# Shaping an antibody interface against a bacterial ABM domain

The target was a bacterial ABM domain-containing protein: MTTLFVRHDVSDYAAWRKVYDEFRPVQKANGVTAEAVYQATDNPNDVTVTHEFATIEAAQAFGKLEELKAAMRKGGVLGTPTVWFTNKA

The starting binder was an antibody Fv: VH: EVQLVESGAEVKKPGSSVKVSCKASGYTFSLSPIHWVRQAPGQGLEWMGGILVLLDMEYYAQKFQGRVTITADESTSTAYMELSSLRSEDTAVYYCARESGEYMGHLDVWGQGTTVTVSS VL: QSALTQPASVSGSLGQSVTISCTGTSSDTLAGQRVSWYQQHPGKAPNLMIYESIRPSGVSNRFSGSKSGNTASLTISGLQAEDEADYYCSSYTEDEVLVFGGGTKLTVL

A model of the two together, with the target as the first chain:
């Protein structure tokens, strides 16, 4: 089980969340088995997202999707996101 | 030790292109964005663009949109910046720099710089 | 024109303190944004000194960073000759993923 983590600042959480929710069908169609959204306790616009996958190959393929890039650009993400993969221990 | 090693100095004619390489070592290349920053003689730092390597997602400064292409090759841990339609004002030192995963939004390791001279 | 404004130069005497400012210039503000500071000696690549208030390993505790409203500040206490360099702030804006201030030359008297 592999989790893709994405952390970034957003300009407006509510606007970002709308784009994120519209993207959810694409997540499911591309192998995301679970997802979660977290806000930093001291900054609600500092957002961390998790996407779980059955395999690292599925996670890597999802990370390269043009639809993911489009959603990130549309959502008002500021700066460059921090992204990484983990395996569940 | 984390290192970024850039390609050697270049002398170019106006209207040509230059492609600078940035070889990374000492860390997992895909996990940190690579940025390109130039500095003309006697001038300040100017961000040109960057690449989020893990997602193959490029970012360009508005000033350079259409003239700069940034790529990465994960198999060789190397990033590239190509600047086309060179002018004399593109004479500068070109740096690559890594964005830290621990300190989001800042450049913790820099290449040594590549001097590009554009002259007729 | 940079979205981040720095004074062109500042000076201070050995052993004293100096503060370099970095201010957003349009409708953009630094108040929720991450600010970094870089030192550059002549002929060298820039070196990261401060991210927000965090010093990377190897950076002297004489360097500190703070932010209030639309202005970030780098403070260097106990000035030494080797602190003479150019200093740049950086952040992001709504329009650009990364921007640098124009730079400040620090002269140590």
């Amino acid at each position: 089980m592999t989790t893709l983590f994405v952390r970034h600042d957003v300009s407006d959480y509510a606007a970002w969340r709308k784009v994120y929710d519209e993207f959810r069908p694409v997540q499911k169609a591309n192998g995301v088995t679970a997802e979660a959204v977290y806000q930093a306790t001291d900054n609600p616009n500092d957002v961390t997202v998790t996407h779980e996958f059955a395999t690292i190959e599925a996670a890597q393929a999802f990370g390269k999707l043009e639809e993911l890039k489009a959603a990130m650009r549309k959502g008002g993400v500021l700066g460059t996101p921090t992204v990484w993969f983990t395996n569940k221990a | 030790e984390v290192q970024l090693v850039e390609s050697g100095a270049e002398v170019k004619k106006p209207g040509s292109s230059v492609k600078v390489s940035c070889k990374a070592s000492g860390y997992t290349f895909s996990l940190s964005p690579i940025h390109w920053v130039r500095q003309a003689p006697g001038q300040g730092l100017e961000w040109m663009g960057g690449i989020l390597v893990l997602l193959d997602m490029e970012y360009y400064a508005q000033k350079f949109q259409g003239r700069v292409t940034i790529t990465a090759d994960e198999s060789t841990s190397t990033a590239y910046m190509e600047l086309s339609s060179l002018r004399s004002e593109d004479t500068a030192v070109y740096y690559c720099a890594r964005e830290s995963g621990e300190y989001m939004g800042h450049l913790d390791v820099w290449g040594q710089g590549t001097t590009v001279t554009v002259s007729s | 024109q940079s979205a981040l404004t720095q004074p062109a130069s500042v000076s201070g005497s050995l052993g004293q303190s100096v503060t370099i400012s970095c201010t957003g210039t349009s409708s953009d503000t630094l108040a929720g944004q991450r600010v970094s500071w870089y030192q550059q000696h002549p002929g060298k690549a820039p070196n990261l000194m401060i991210y927000e208030s965090i010093r990377p390993s190897g950076v002297s505790n004489r360097f500190s960073g703070s932010k209030s409203g639309n202005t970030a500040s780098l403070t260097i206490s106990g000035l030494q000759a080797e602190d003479e360099a150019d200093y740049y702030c950086s952040s992001y804006t709504e329009d650009e993923v990364l921007v640098f201030g124009g730079g400040t030359k620090l002269t140590v008297l």

The site comprised a loop at Leu78 to Pro81, strand residues including Arg7, Asp9, Asp46, Val83 and Phe85, and a helical stretch from Gly63 to Met72. Target residues carry no prefix, while H: and L: mark the binder's heavy and light chains, each numbered sequentially. Every structure and binding outcome here was computed, and none was measured.

## Design 1

Within the binder, the L:Tyr92Lys edit greatly decreased predicted affinity. In CDR-L3, the tyrosine had hydrogen-bonded to Asp9 and rested against Asp9, Leu78 and Gly79. Lysine formed a salt bridge with Asp9 and still reached the loop, but no longer packed against the aspartate. A complementary charge apparently could not replace the ring's broad surface, and tyrosine was kept.

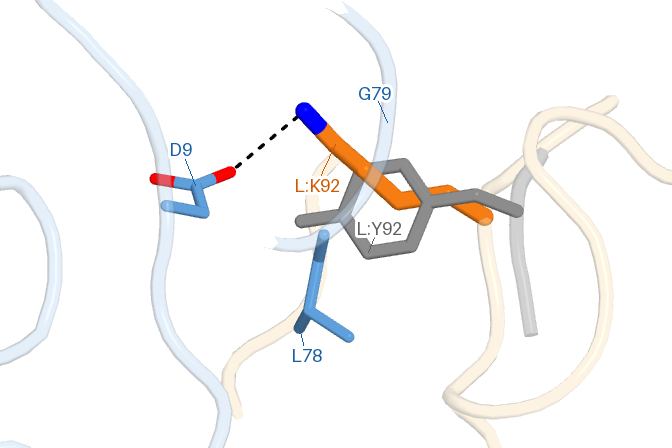
L:Tyr92Lys is shown with Asp9, Leu78 and Gly79, the old side chain in gray, the new in orange and the target residues in blue. In every panel, a dashed line is a polar contact in that particular model; a bond that most other predictions lack is treated as absent in the text.

## Design 2

Here H:Leu54Met, H:Leu55Tyr and L:Val97Glu sharply lowered predicted binding. The two CDR-H2 leucines had covered Gly63, Met72, Val83 and Phe85, while the CDR-L3 valine lay against Gly79. None of the replacements could be placed reliably. Crowding by tyrosine or a charge beside Gly79 may have contributed, but the causes could not be separated. All three edits were dropped.

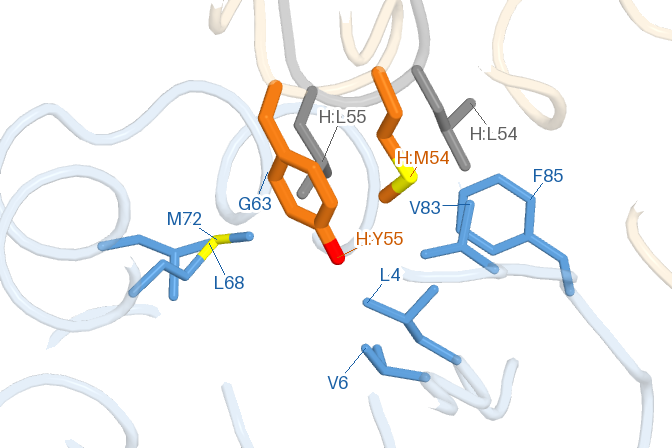
H:Leu55Tyr and H:Leu54Met are shown with Gly63, Leu68, Met72, Val83 and Phe85.

## Design 3

With H:Tyr59Gly, the binder was expected to bind far worse. This CDR-H2 tyrosine had leaned on Thr80, and the glycine variant gave no dependable binding geometry. Glycine removes the side chain and frees the backbone, so lost packing and greater flexibility were both plausible causes. The tyrosine stayed.

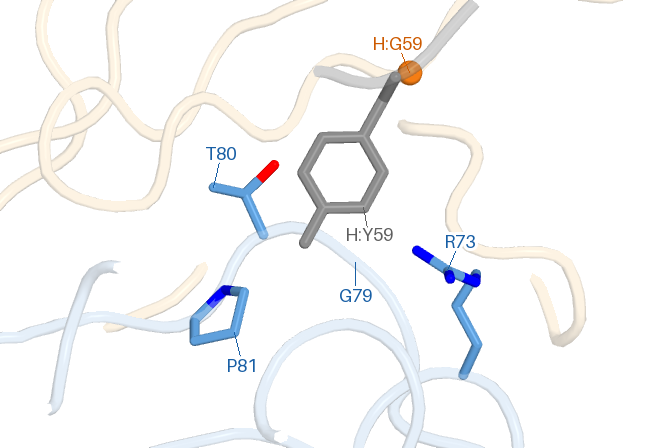
H:Tyr59Gly is shown with Arg73, Gly79, Thr80 and Pro81.

## Design 4

Together, H:Asp56Tyr, H:Tyr59Glu and H:Met104Asn greatly decreased modelled affinity. H:Tyr56 lay against Lys64 but lacked the aspartate's backbone hydrogen bond with Lys69. H:Glu59 traded packing on Thr80 for a salt bridge to Arg73, and H:Asn104 in CDR-H3 traded packing on Arg7 and His8 for a hydrogen bond to Thr82. The new polar contacts seemingly did not repay the losses, and the starting design remained the best so far.

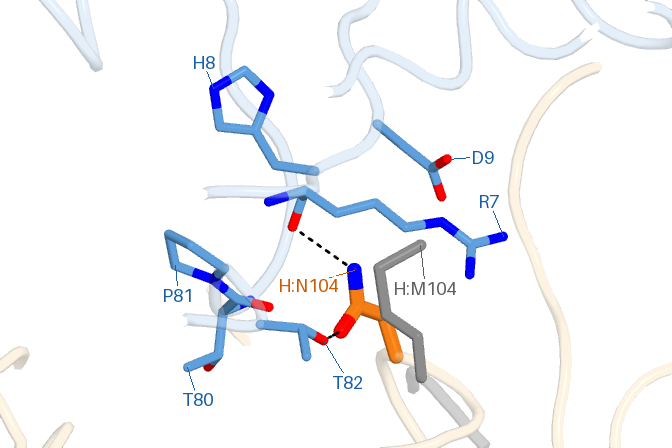
H:Met104Asn is shown with Arg7, His8, Asp9 and Thr82.

## Design 5

Here L:Val97Pro raised predicted binding. Valine and proline both sat against Gly79, so the contacts did not explain the gain. Proline restricts its own backbone and may have steadied CDR-L3 while preserving a compact nonpolar surface. The edit was carried forward.

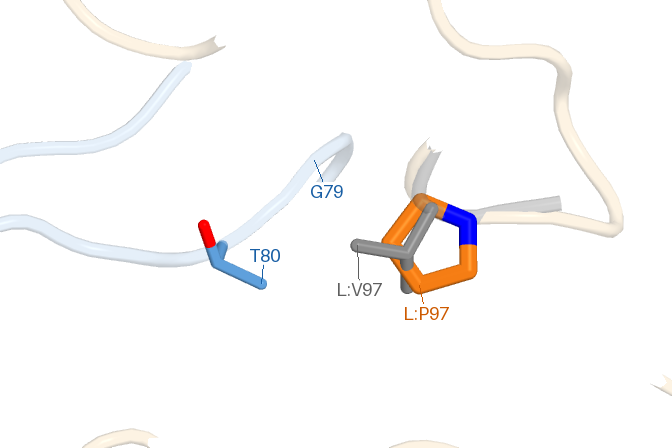
L:Val97Pro is shown with Gly79 and Thr80.

## Design 6

Once H:Leu31Lys, L:Arg34Tyr and L:Tyr92Asn were made, the binder was predicted to bind far worse. H:Leu31 in CDR-H1 had only grazed Val83 and Trp84, but L:Arg34 in CDR-L1 had formed salt bridges with Asp9 and Asp46, and L:Tyr92 had also engaged Asp9. The new residues' positions were uncertain, though replacing both partners of Asp9 was a likely liability. The edits were discarded.

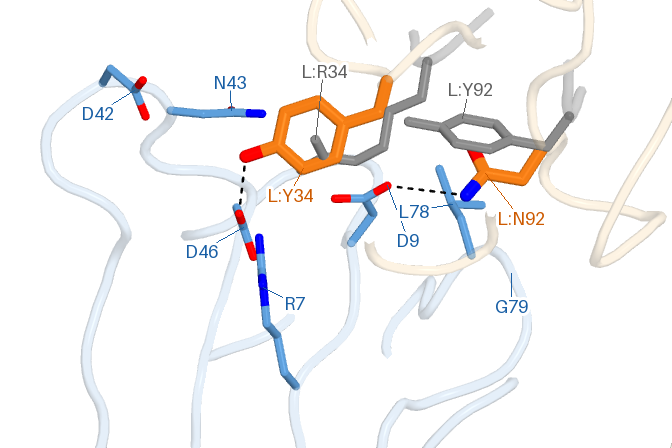
L:Arg34Tyr and L:Tyr92Asn are shown with Arg7, Asp9, Asp46, Leu78 and Gly79.

## Design 7

The combination of H:Leu55Val, L:Arg34Ser, L:Tyr92Arg and L:Pro97Lys greatly decreased computed affinity. No trustworthy arrangement emerged for these residues. Valine shortened the side chain facing Met72 and Val83, serine could not keep the salt bridges to Asp9 and Asp46, and flexible cations replaced both rings beside Gly79. The light-chain losses offered a plausible explanation, although no edit was isolated. None was retained.

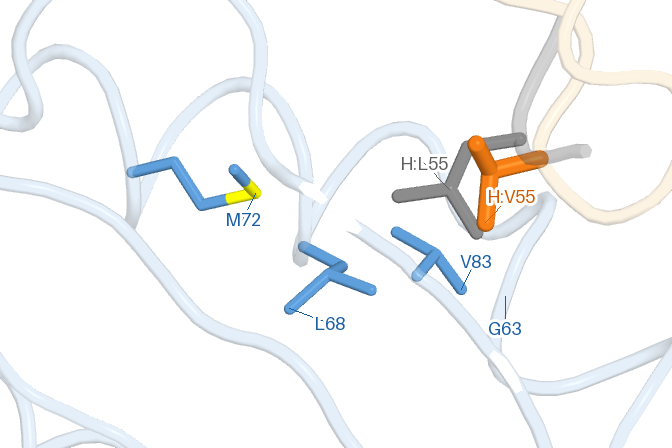
H:Leu55Val is shown with Gly63, Leu68, Met72 and Val83.

## Design 8

Here H:Pro33Ser, H:Leu54Ala, H:Leu55Val and H:Glu102Thr raised modelled binding. In CDR-H3, the glutamate had merely brushed Arg7, whereas H:Thr102 made a backbone hydrogen bond with it and packed against Trp84.

The other edits reduced contact. H:Ser33 lost a faint touch on Pro81, H:Ala54 only skimmed Lys64, Val83 and Phe85, and H:Val55 no longer reached Met72. A salt bridge from H:Glu74 to Lys64 also disappeared. The threonine's contacts may have outweighed these losses, but the gain belonged to the whole set, which became the best design so far.

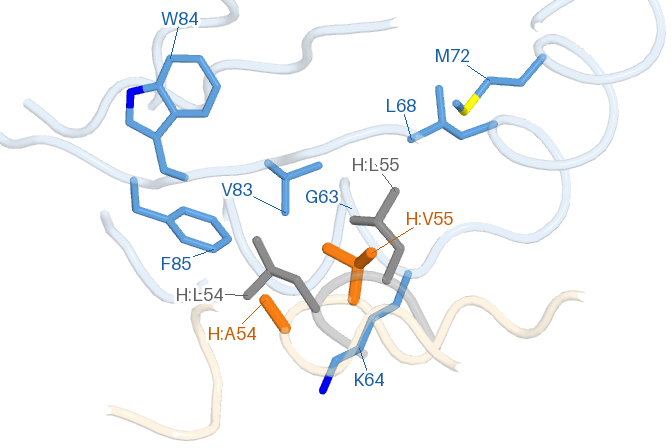
H:Leu55Val and H:Leu54Ala are shown with Gly63, Lys64, Met72, Val83 and Phe85.

## Design 9

With H:Val55Leu, the binder was expected to bind better. The restored leucine kept contact with Gly63 and Val83 and extended to Leu68 and Met72. Nearby, H:Val53 and H:Ala54 gained backbone hydrogen bonds with Lys64, and H:Met57 settled against Arg73. Leucine's extra carbon probably filled the nonpolar space between helix and strand more completely, suggesting that design 8 had improved despite its valine. Leucine was carried forward.

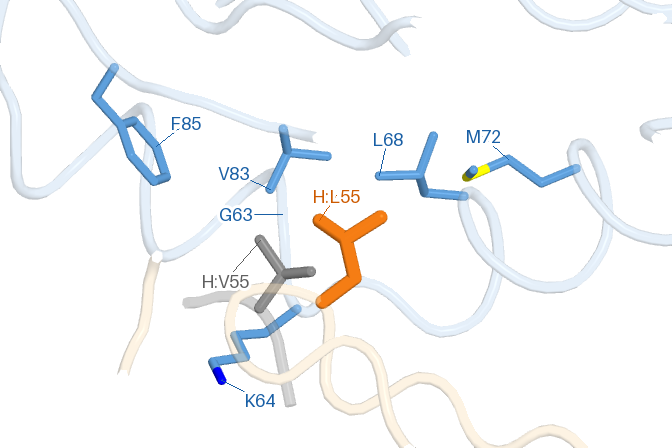
H:Val55Leu is shown with Gly63, Lys64, Leu68, Met72 and Val83.

## Design 10

Within the binder, H:Ala54Ser, H:Leu55Tyr, H:Met57Glu and L:Tyr92Gln greatly decreased predicted affinity. The three heavy-chain residues had covered a surface including Phe85, Val83 and Met72, while L:Tyr92 had held Asp9 and the loop. Their replacements could not be located with confidence. A more polar CDR-H2 probably suited that hydrophobic surface poorly, and design 9 stood.

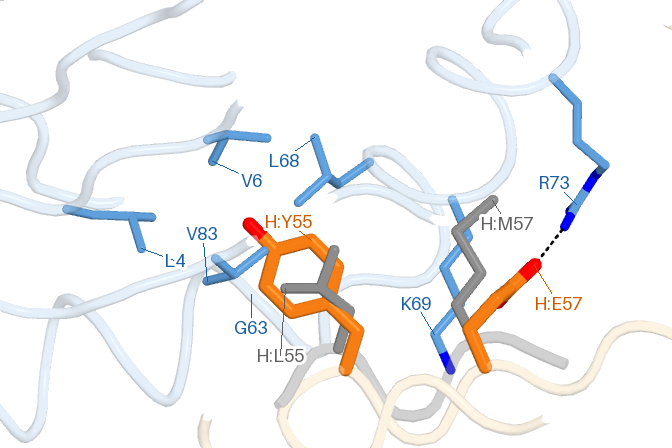
H:Leu55Tyr and H:Met57Glu are shown with Gly63, Leu68, Lys69, Arg73 and Val83.

## Design 11

Here H:Gly101Gln, H:Thr102Glu and H:His106Ala kept predicted binding about steady. Where glycine had scarcely met Thr82, glutamine packed against it and hydrogen-bonded to the Val83 backbone. H:Glu102, however, gave up the threonine's contacts with Arg7 and Trp84, and neither residue at H:106 consistently touched the target. Gain and loss within CDR-H3 may have cancelled, and the set was not adopted.

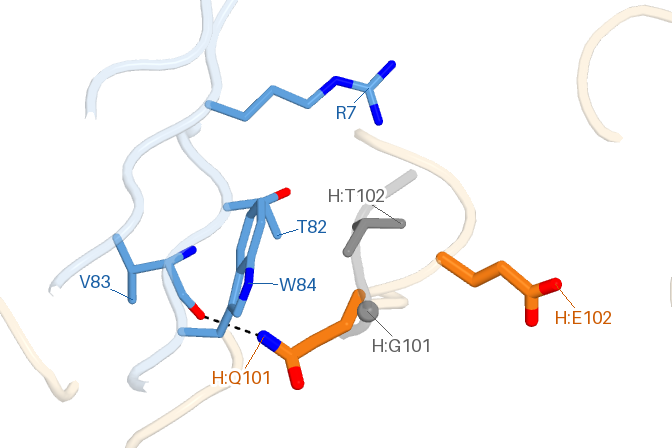
H:Gly101Gln and H:Thr102Glu are shown with Arg7, Thr82, Val83 and Trp84.

## Design 12

When H:Ser33Pro, H:Gly101Gln and H:His106Ala were made, the binder was predicted to bind better. The glutamine again hydrogen-bonded to the Val83 backbone, a natural partner for a side-chain amide. H:Pro33 lightly touched Thr80 and Pro81, and H:Ala106 made no lasting contact. CDR-H2 contacts also shifted: H:Leu55 reached Pro81 and H:Asp56 met Lys64, while H:Val53 and H:Ala54 lost their backbone bonds to that lysine.

Unlike design 11, this one kept H:Thr102 and restored H:Pro33, and either difference could have mattered. It became the best design so far.

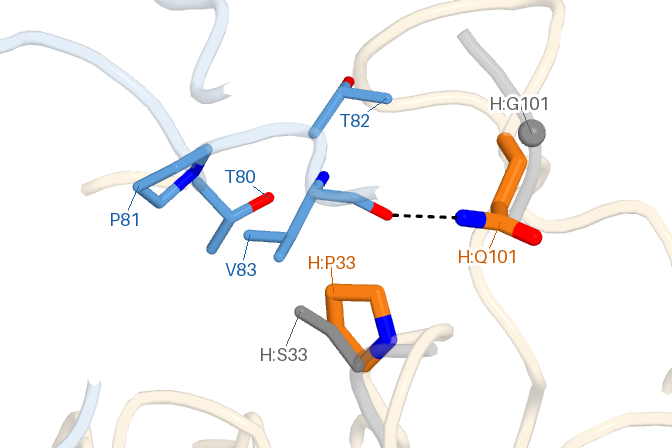
H:Gly101Gln and H:Ser33Pro are shown with Thr80, Pro81, Thr82 and Val83.

## Design 13

Together, H:Asp56Ser, L:Tyr92Asn and L:Pro97Leu greatly decreased computed affinity. Serine kept the backbone bond with Lys69 and removed a like charge near Glu66, but forfeited a salt bridge to Lys69. Asparagine lost Asp9 and Leu78 and hardly reached Gly79. Although leucine touched both Gly79 and Thr80, this apparently could not offset the missing ring and salt bridge. The edits were dropped.

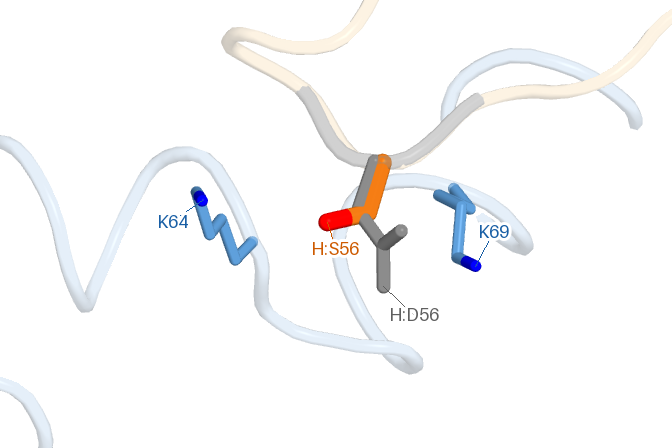
H:Asp56Ser is shown with Lys64 and Lys69.

## Design 14

Here H:Pro33Val, L:Leu30His, L:Arg34Glu and L:Pro97Glu sharply lowered modelled binding. Valine packed against Thr80, and histidine preserved the leucine's contact with Leu78. The charge reversal at L:34, however, removed the salt bridges to Asp9 and Asp46 and set a carboxylate near Asp9, while L:Glu97 let go of Gly79. Electrostatic mismatch was a likely contributor, and design 12 was kept.

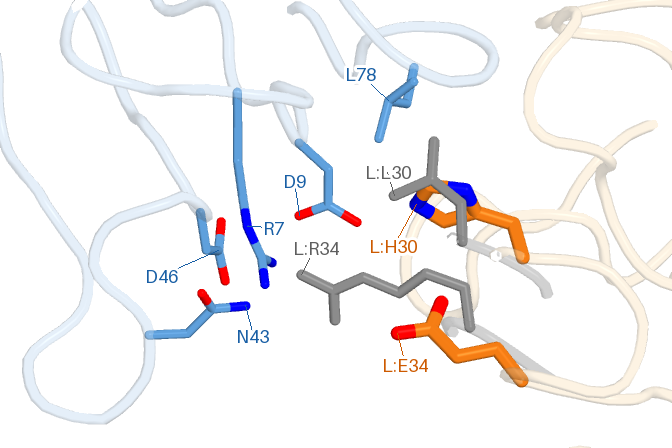
L:Arg34Glu and L:Leu30His are shown with Arg7, Asp9, Asp46 and Leu78.

## Design 15

With H:Asp56Tyr, H:Met57Glu, H:Glu99Asn and L:Arg34Trp, the binder was expected to bind far worse. Asparagine preserved the hydrogen bond to Thr80, but tyrosine lost the salt bridge and backbone bond to Lys69, and neither H:Glu57 nor H:Leu55 now covered Met72. Tryptophan only grazed Asp9 and Thr80. Aromatic bulk appeared to be a poor substitute for the charge pairs, and nothing was carried forward.

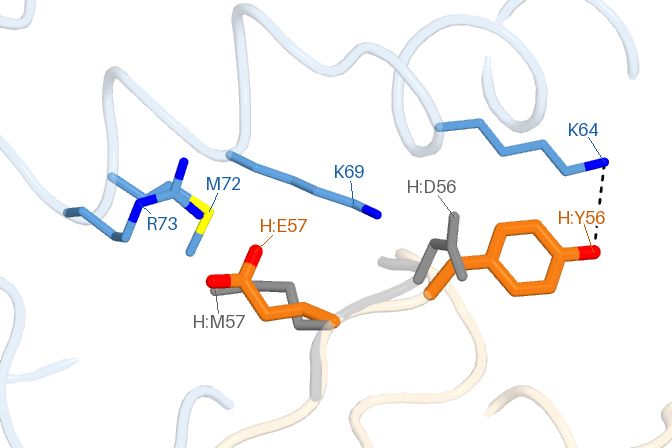
H:Asp56Tyr and H:Met57Glu are shown with Lys64, Lys69, Met72 and Arg73.

## Design 16

The edits H:Leu52Asp, H:Met104Gly, L:Ser53Asn and L:Glu94Arg decreased predicted affinity. Aspartate retained only a trace of the leucine's contact with Pro81, and glycine gave up the methionine's packing on Arg7 and His8. The light-chain positions had little or no target contact before or after, so lost heavy-chain packing was the likelier cause. The best design so far was unchanged.

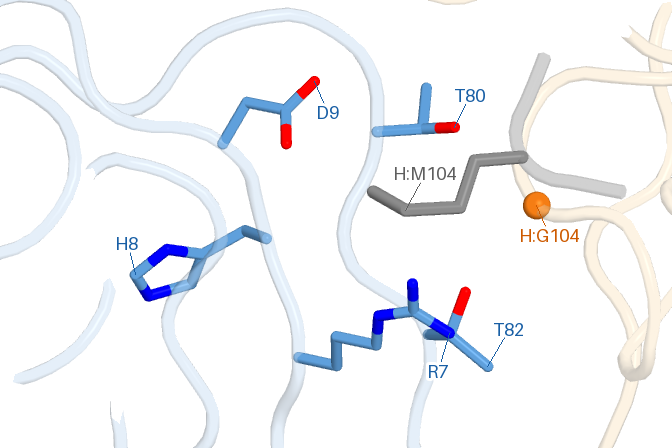
H:Met104Gly is shown with Arg7, His8, Asp9 and Thr82.

## Design 17

Here H:Val53Tyr, H:Leu55Gln and L:Pro97Tyr sharply lowered computed binding. The tyrosines reproduced the earlier contacts, a slight one with Lys64 at H:53 and packing against Gly79 at L:97. Glutamine kept Val83 and gained a backbone hydrogen bond with Lys69, but lost Gly63, Met72 and Pro81. Its polar amide probably suited this nonpolar space poorly, and losing proline's rigidity may have added to the cost. The set was discarded.

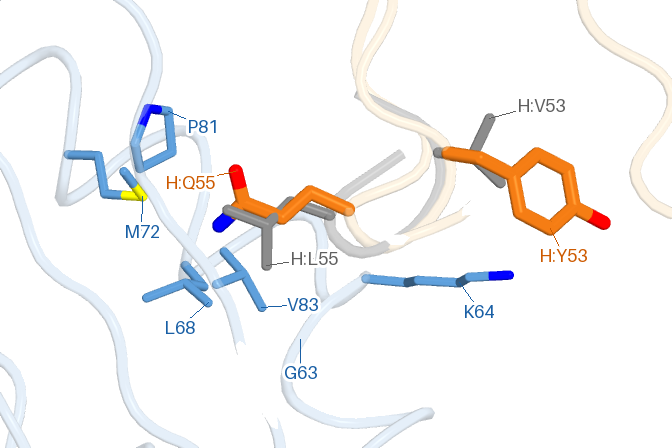
H:Leu55Gln and H:Val53Tyr are shown with Gly63, Lys64, Met72, Pro81 and Val83.

## Design 18

After H:Leu31Pro, H:Leu52Arg, H:Ala54Val and H:Leu55Glu, the binder was predicted to bind far worse. The leucines had together covered Gly63, Met72, Pro81, Val83 and Phe85, with the alanine making only marginal contact. The new side chains had no reliable placement. Burying charges against such a surface would be costly, and proline may have distorted CDR-H1. These edits were not kept.

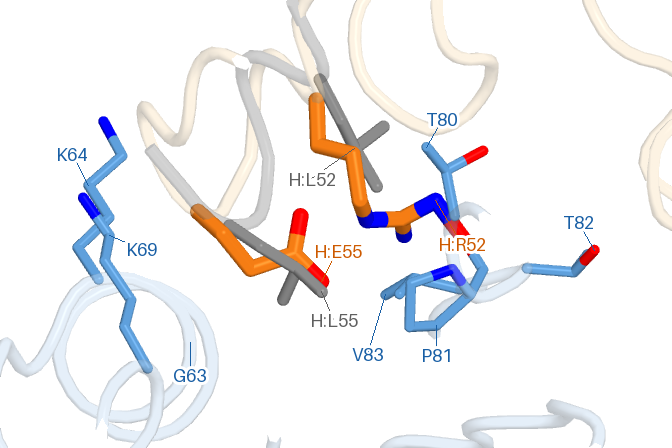
H:Leu55Glu and H:Leu52Arg are shown with Gly63, Lys64, Lys69, Pro81 and Val83.

## The final design

Design 12 was the best overall, with a confidently modelled interface and far better predicted binding than the start. Its net edits were H:Leu54Ala, H:Gly101Gln, H:Glu102Thr, H:His106Ala and L:Val97Pro.

Its sequence was: VH: EVQLVESGAEVKKPGSSVKVSCKASGYTFSLSPIHWVRQAPGQGLEWMGGILVALDMEYYAQKFQGRVTITADESTSTAYMELSSLRSEDTAVYYCARESQTYMGALDVWGQGTTVTVSS VL: QSALTQPASVSGSLGQSVTISCTGTSSDTLAGQRVSWYQQHPGKAPNLMIYESIRPSGVSNRFSGSKSGNTASLTISGLQAEDEADYYCSSYTEDEPLVFGGGTKLTVL

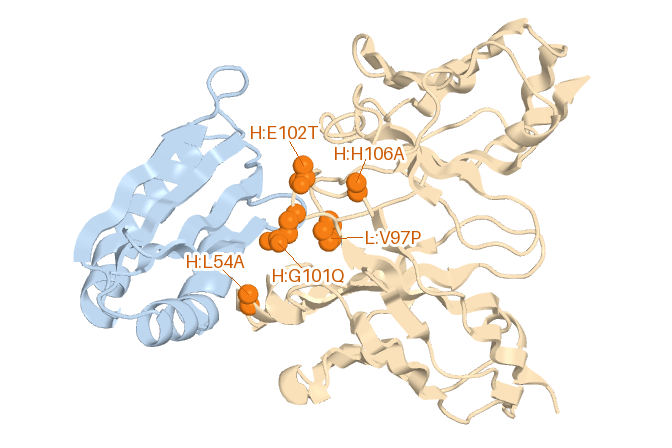
The final complex is shown with the target in pale blue, the binder in pale orange and the side chains that differ from the start as orange spheres.

## What the target wants from a binder

The clearest preferences came from single edits. The predictions favored leucine over valine at H:55, between Met72 and Val83. Along the target loop they favored rings: tyrosine at H:59 against Thr80, proline at L:97 against Gly79, and tyrosine at L:92 covering Leu78 and Gly79 while hydrogen-bonding to Asp9.

Less directly, combined edits supported arginine at L:34 for Asp9 and Asp46, aspartate at H:56 for Lys69, and nonpolar side chains at H:52, H:57 and H:104. Glutamine at H:101, reaching the Val83 backbone, and threonine at H:102 each belonged to a favored set.

The predictions disfavored designs that put polar, charged or aromatic residues at H:55, removed the positive charge at L:34, placed a charge at L:97, or replaced either tyrosine. A new salt bridge or hydrogen bond was no assurance of better predicted binding when it came at the expense of packing.